Student: Which surface of the target, an integrase DNA-binding domain-containing protein from Alphaproteobacteria, does this nanobody cover?
The target sequence is: MSLTTLKVRHAKPGRHADAHGLYLHVRESGARSWVLRIQHRGSRRDFGLGPVHEVSLAETRALAAELRKQVRTGLEPQRERPGRRRSAPTFESVARDC
The starting nanobody is: QVQLVESGGGLVQPRGSLRLSCAASGFTSSILSVSWYRQAPGKEREMVSTIILMLDITNYSDSVKGRFTISRDNAKNTVYLHMNSLKPEDTAVYYCNAETLRSSPWGQGTQVTVSS

Predicted structure:
Amino acid sequence: MSLTTLKVRHAKPGRHADAHGLYLHVRESGARSWVLRIQHRGSRRDFGLGPVHEVSLAETRALAAELRKQVRTGLEPQRERPGRRRSAPTFESVARDC
Amino acid sequence: QVQLVESGGGLVQPRGSLRLSCAASGFTSSILSVSWYRQAPGKEREMVSTIILMLDITNYSDSVKGRFTISRDNAKNTVYLHMNSLKPEDTAVYYCNAETLRSSPWGQGTQVTVSS
Repeated sequence: MSLTTLKVRHAKPGRHADAHGLYLHVRESGARSWVLRIQHRGSRRDFGLGPVHEVSLAETRALAAELRKQVRTGLEPQRERPGRRRSAPTFESVARDC
Repeated sequence: QVQLVESGGGLVQPRGSLRLSCAASGFTSSILSVSWYRQAPGKEREMVSTIILMLDITNYSDSVKGRFTISRDNAKNTVYLHMNSLKPEDTAVYYCNAETLRSSPWGQGTQVTVSS
């Protein structure tokens, strides 16, 4: 079942599927974040797409589609420099709670 | 609307270096990722490198891994392609492309020529 903005705000702790391996992870603390699970060549990779208050449902669906495209075309997505502090998440974009 | 302008192309000797810039303007907060593509005469346009801005995830084609680096400067709304160890095979028009929620605009391209 696809997610709605209402469910994103109110879902209980656990994993709540949207589509194509994208899900909302609600922690016991109430923290809410997006995760994309991709299966490729028999292995599973999970990508954290950010917290709900920084990334809207529409934005996370678009990010998920981009990541699935990269994996499908044989690219190996990597985070830039492990341990390096990010200065900002994107150009002028700020994720919004939906 | 989002507009992209590439710059920094030119003529360079083999094993040289060059930095390309992709400056974004307009509704830049909508940009999710920026990719560099290139097209040599008589060949299909091919992906070179991609950055997913919000996640700071980068990707490179096999032909450029270890030689090219993609980076960004959010204050300047600019993505860079740092090109090192250039070869004649890298000669092409380089294009940047942005993915947004609604569109995938392209820049005009910048010519890179590595002398043989």

Tutor: It covers a helical face running from A58 to Q70, a strand around L49 and the loop from L75 to E80, initially reaching F91 too. Both chains are numbered sequentially, without antibody numbering. All structures are computed, and each binding change reflects how a structure prediction model rates that variant's interface, not a measurement.

Student: What does L55V+E99D+L101F do? In CDR2, L55 rests on target L49 and hydrogen-bonds through its backbone to R79. In CDR3, E99 has no steady partner, while L101 lies against target A58 and E59.

Tutor: Predicted binding is sharply reduced, and no reliable pose emerges. Two hydrophobic contact residues change shape together, so no single substitution can be blamed.

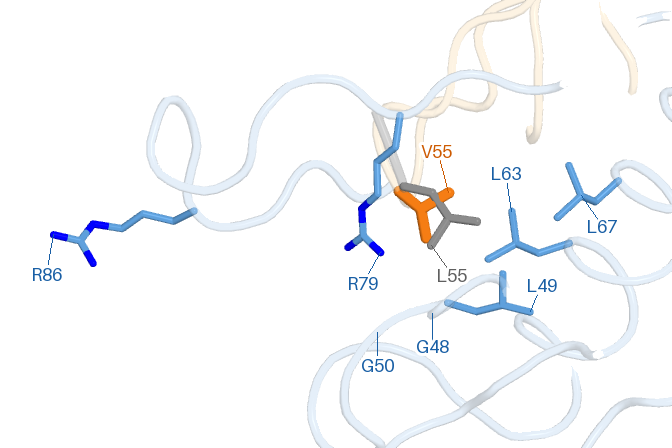
L55V is shown near target L49, L63 and R79, with the old side chain gray, the new one orange and target residues blue. Each close-up shows one of several predicted models, with close polar atoms joined by dashes; only those that persist from model to model count as bonds in the text.

Student: And I57G? That CDR2 isoleucine lies along target P77, Q78 and R79.

Tutor: It is expected to hurt badly, leaving the nanobody's placement uncertain. Glycine removes the side chain and loosens the backbone, probably costing both packing and loop order.

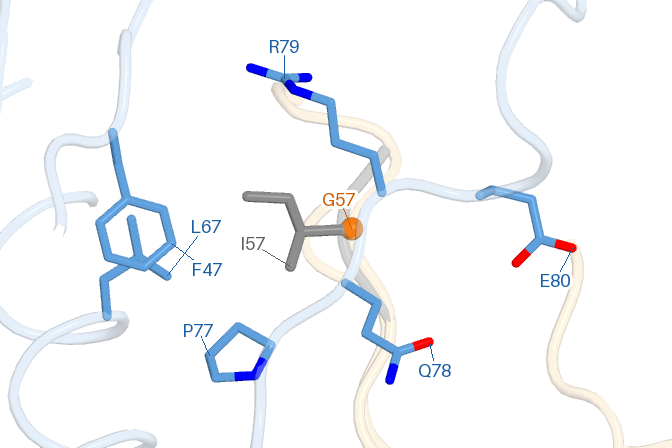
I57G is laid onto the earlier pose near target P77, Q78 and R79.

Student: What about L55Y, replacing the leucine against target L49?

Tutor: That is computed to be unfavorable, with no dependable pose. An aromatic ring may be too bulky beside this strand.

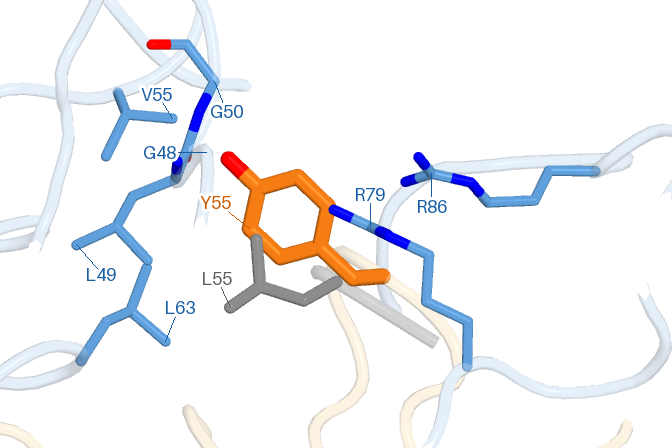
L55Y is laid onto the earlier pose near target L49, L63 and R79.

Student: Binder T50, in CDR2, only grazes target E66 and Q70. How does T50S fare?

Tutor: Predicted binding is essentially unchanged. Serine hydrogen-bonds to Q70 and binder S33 meets E66, but binder N74 and L101 lose contacts with target A88 and E59, respectively. These may cancel out, and the starting design stays.

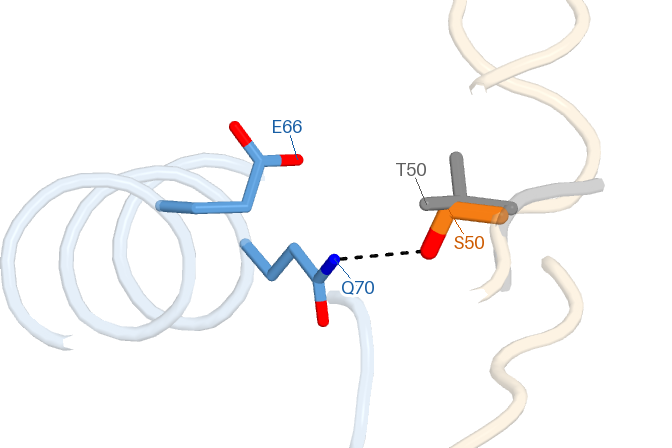
T50S is shown with target E66 and Q70.

Student: What happens with M54K? This CDR2 methionine touches target V55 and L63, and its backbone bonds to that of P89.

Tutor: It is predicted to stabilize the complex and becomes the best design so far. Lysine keeps both side-chain contacts, while its backbone bond moves to target A88. Binder S33 gains a hydrogen bond to E66, though binder N59 stops packing on Q70. Lysine's long stem can stand in for methionine, and its charge may suit the acidic surroundings, but no salt bridge appears.

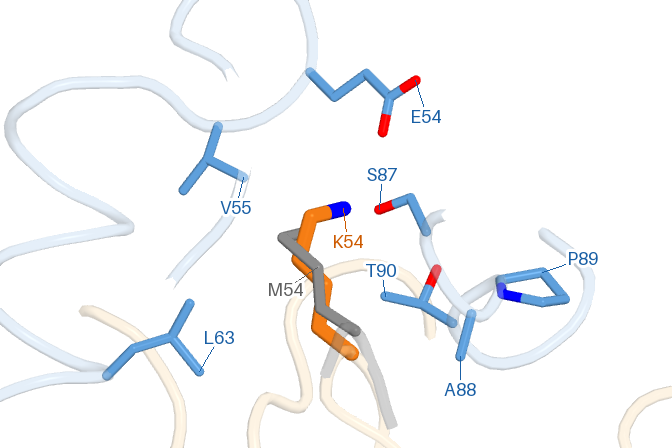
M54K is shown near target E54, V55, L63 and A88.

Student: On that background, what of T50R+I57L+E99R? Binder T50 now contacts target Q70, and I57 touches P77 and R79. Binder E99 forms a salt bridge with K69 but sits near the like-charged E66.

Tutor: The combination is computed to be highly unfavorable and yields no trustworthy pose. Arginine at 99 could repel K69, arginine at 50 could crowd Q70, and leucine could fit the loop poorly. This mutant cannot separate those possibilities.

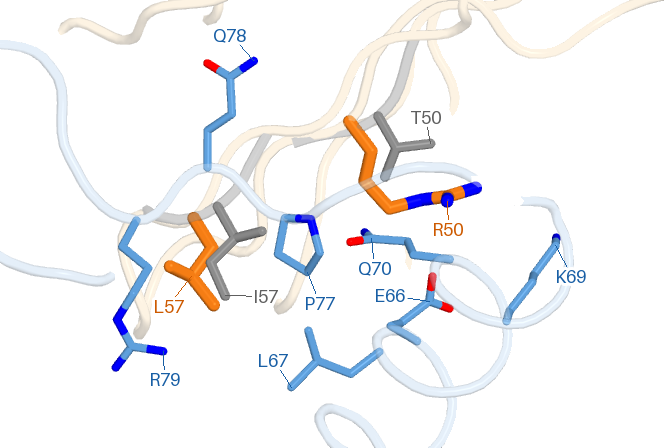
I57L and T50R are shown near target E66, Q70, P77 and R79.

Student: In CDR1, S33 touches and hydrogen-bonds to target E66. What does S33F do?

Tutor: It is expected to help, and it joins M54K in the best design so far. Phenylalanine gives up the hydrogen bond but packs against E66. The pose shifts, binder L32 moves from target A62 to E59, and binder K54 bonds to the backbone of target E54. The ring probably covers more of the helix than serine can.

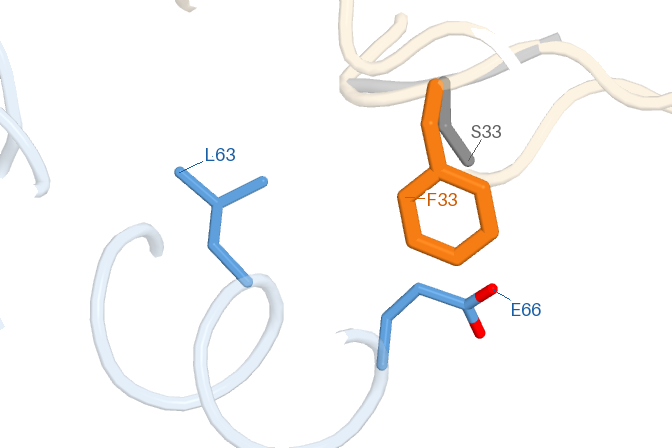
S33F is shown by target L63 and E66, with the old binder laid onto the new pose.

Student: And L55R, where leucine still has its contacts with target L49 and R79?

Tutor: It is predicted to destabilize the complex severely, and no convincing pose is found. Arginine may be too long, and it would bring positive charge near R79.

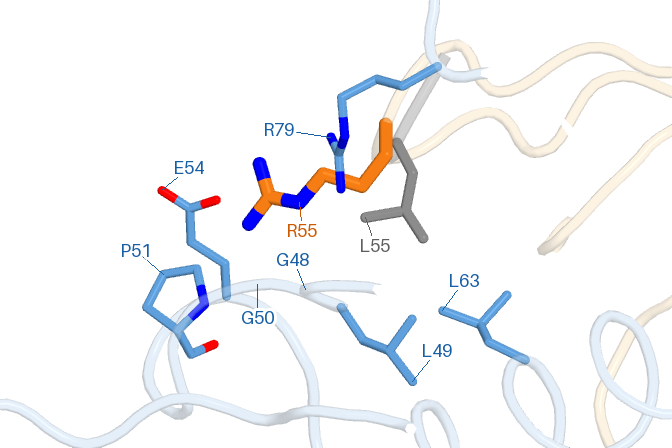
L55R is laid onto the earlier pose near target L49, E54 and R79.

Student: How about L55Q, replacing that same leucine?

Tutor: Predicted binding is improved, so Q55 is carried forward. In a shifted pose, glutamine keeps the L49 packing and the R79 backbone bond, and adds a hydrogen bond to the backbone of L49. The site seems to suit a medium-sized, neutral side chain whose tip can satisfy a backbone polar group.

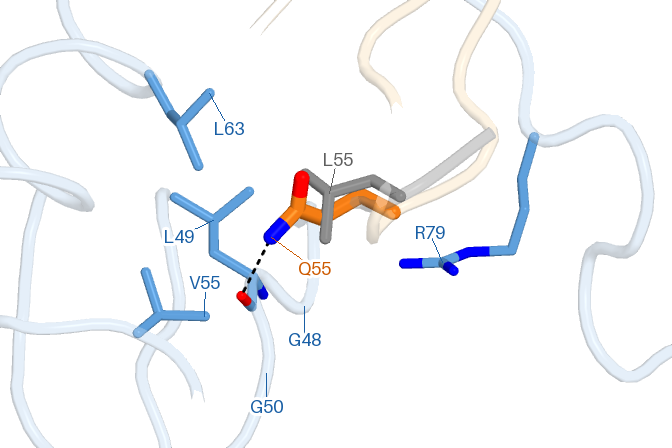
L55Q is shown with target G48, L49, G50 and R79.

Student: What does Q55I do, given glutamine's packing on target L49 and its bonds to L49 and R79?

Tutor: It is expected to hurt. Isoleucine retains the packing and the R79 bond, but its side chain cannot hydrogen-bond to L49. New contacts elsewhere, with target L63 and Q70, apparently fail to compensate, which supports a role for glutamine's amide.

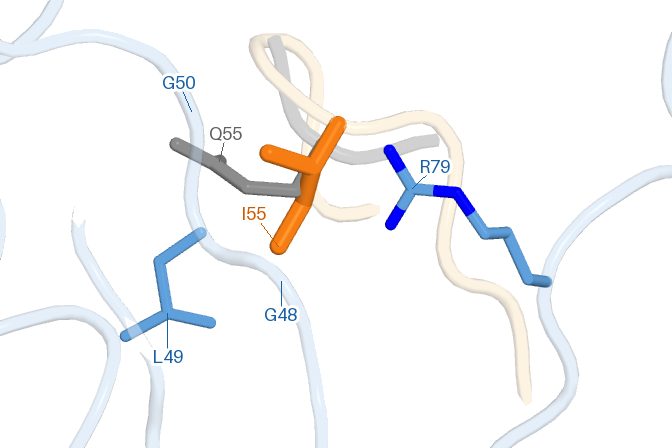
Q55I is shown by target L49 and R79, with the old binder laid onto the new pose.

Student: And Q55W, in place of the glutamine bonded to target L49?

Tutor: Predicted binding is greatly reduced, with no credible pose. Together with tyrosine and arginine, this suggests limited room here.

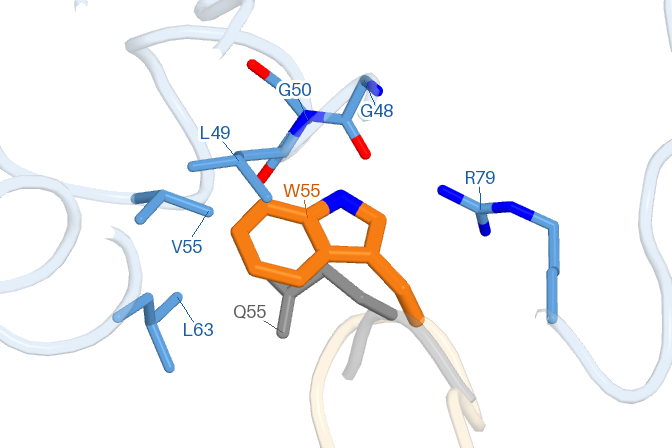
Q55W is laid onto the earlier pose near target L49, L63 and R79.

Student: What about F33W+L53I+D56E? Binder F33 lies on target E66. In CDR2, L53 now lacks a steady partner, while D56 touches target E80 and pairs with its backbone.

Tutor: This mutant is computed to be favorable and becomes the best design so far. The pose shifts, and tryptophan spans target A62, L63 and E66. Binder I53 has no steady contact, and E56 keeps only the backbone bond. The broader ring is a plausible cause, but the three substitutions arrive together.

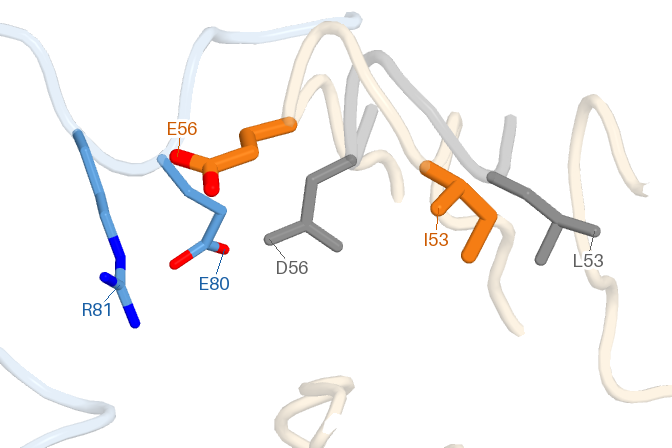
D56E and L53I are shown with target E80 and R81.

Student: What if E56D restores aspartate, where glutamate's backbone pairs with target E80?

Tutor: Predicted binding stays about level, so E56 remains. The pose moves, and aspartate keeps the backbone bond and regains packing on E80. Either acid seems to serve, so the preceding gain probably comes from F33W, L53I or both.

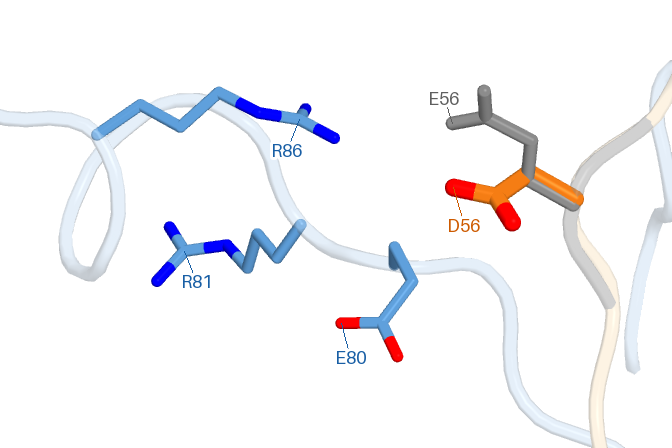
E56D is shown with target E80, R81 and R86.

Student: How does T50S behave in this design, where threonine just brushes target Q70?

Tutor: Again it makes no appreciable difference to predicted binding, and T50 stays. Serine bonds to Q70 and, in a shifted pose, binder E56 forms a salt bridge with target R85. Added polar contacts need not pay off, perhaps because water already satisfies those groups.

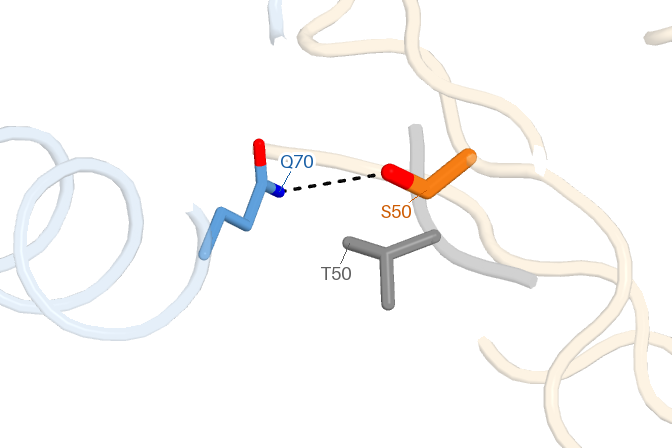
T50S is shown beside target Q70.

Student: And L101D, replacing the CDR3 leucine against target A58 and E59?

Tutor: It is predicted to be strongly destabilizing. The nanobody adopts a different pose, with aspartate only skimming target H40, R41, G74 and L75. At the original site, it would likely lose hydrophobic packing and be repelled by E59.

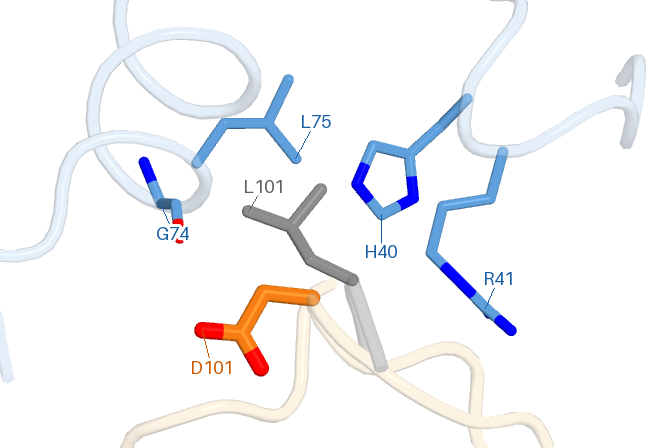
L101D is shown near target H40, R41, G74 and L75, with the old binder laid onto the new pose.

Student: What does W33S do to the ring spanning target A62, L63 and E66?

Tutor: It is expected to hurt a great deal. Serine makes no steady contact, not even its earlier bond to E66, despite gains elsewhere at target Q70 and Q78. This design appears to depend on a large side chain covering the helix.

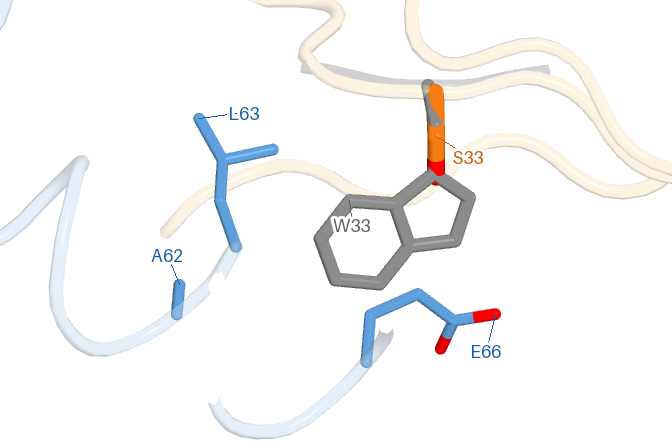
W33S is shown with target A62, L63 and E66.

Student: Which design is best overall?

Tutor: It carries S33W+L53I+M54K+L55Q+D56E relative to the start. Its predicted binding is greatly improved, and its interface is modelled with confidence.
Its sequence is: QVQLVESGGGLVQPRGSLRLSCAASGFTSSILWVSWYRQAPGKEREMVSTIIIKQEITNYSDSVKGRFTISRDNAKNTVYLHMNSLKPEDTAVYYCNAETLRSSPWGQGTQVTVSS

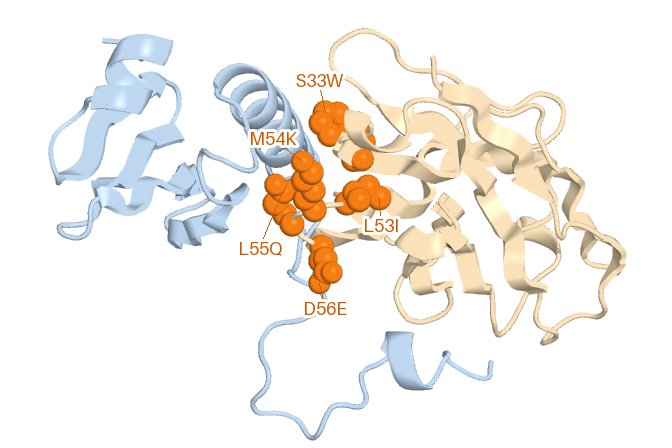
The final complex shows the target in pale blue, the binder in pale orange and the side chains that differ from the start as orange spheres.

Student: So what does this target want from a binder?

Tutor: The predictions favor covering the helix while CDR2 follows the neighboring loop. On the helix, they favor an aromatic at binder 33, tryptophan in the best design, and leucine at 101 against target A58 and E59. In CDR2, they favor lysine over methionine at 54, glutamine at 55 to reach the backbone of target L49, and isoleucine at 57 against L67, P77 and R79. Backbone bonds from binder 55, 56 and 58 hold the target's Q78 to E80 stretch, while binder N59 bonds to Q70. Position 50 accepts threonine or serine, and 56 either acid. The predictions argue against aromatics, arginine or isoleucine at 55, glycine at 57, aspartate at 101 and serine at 33.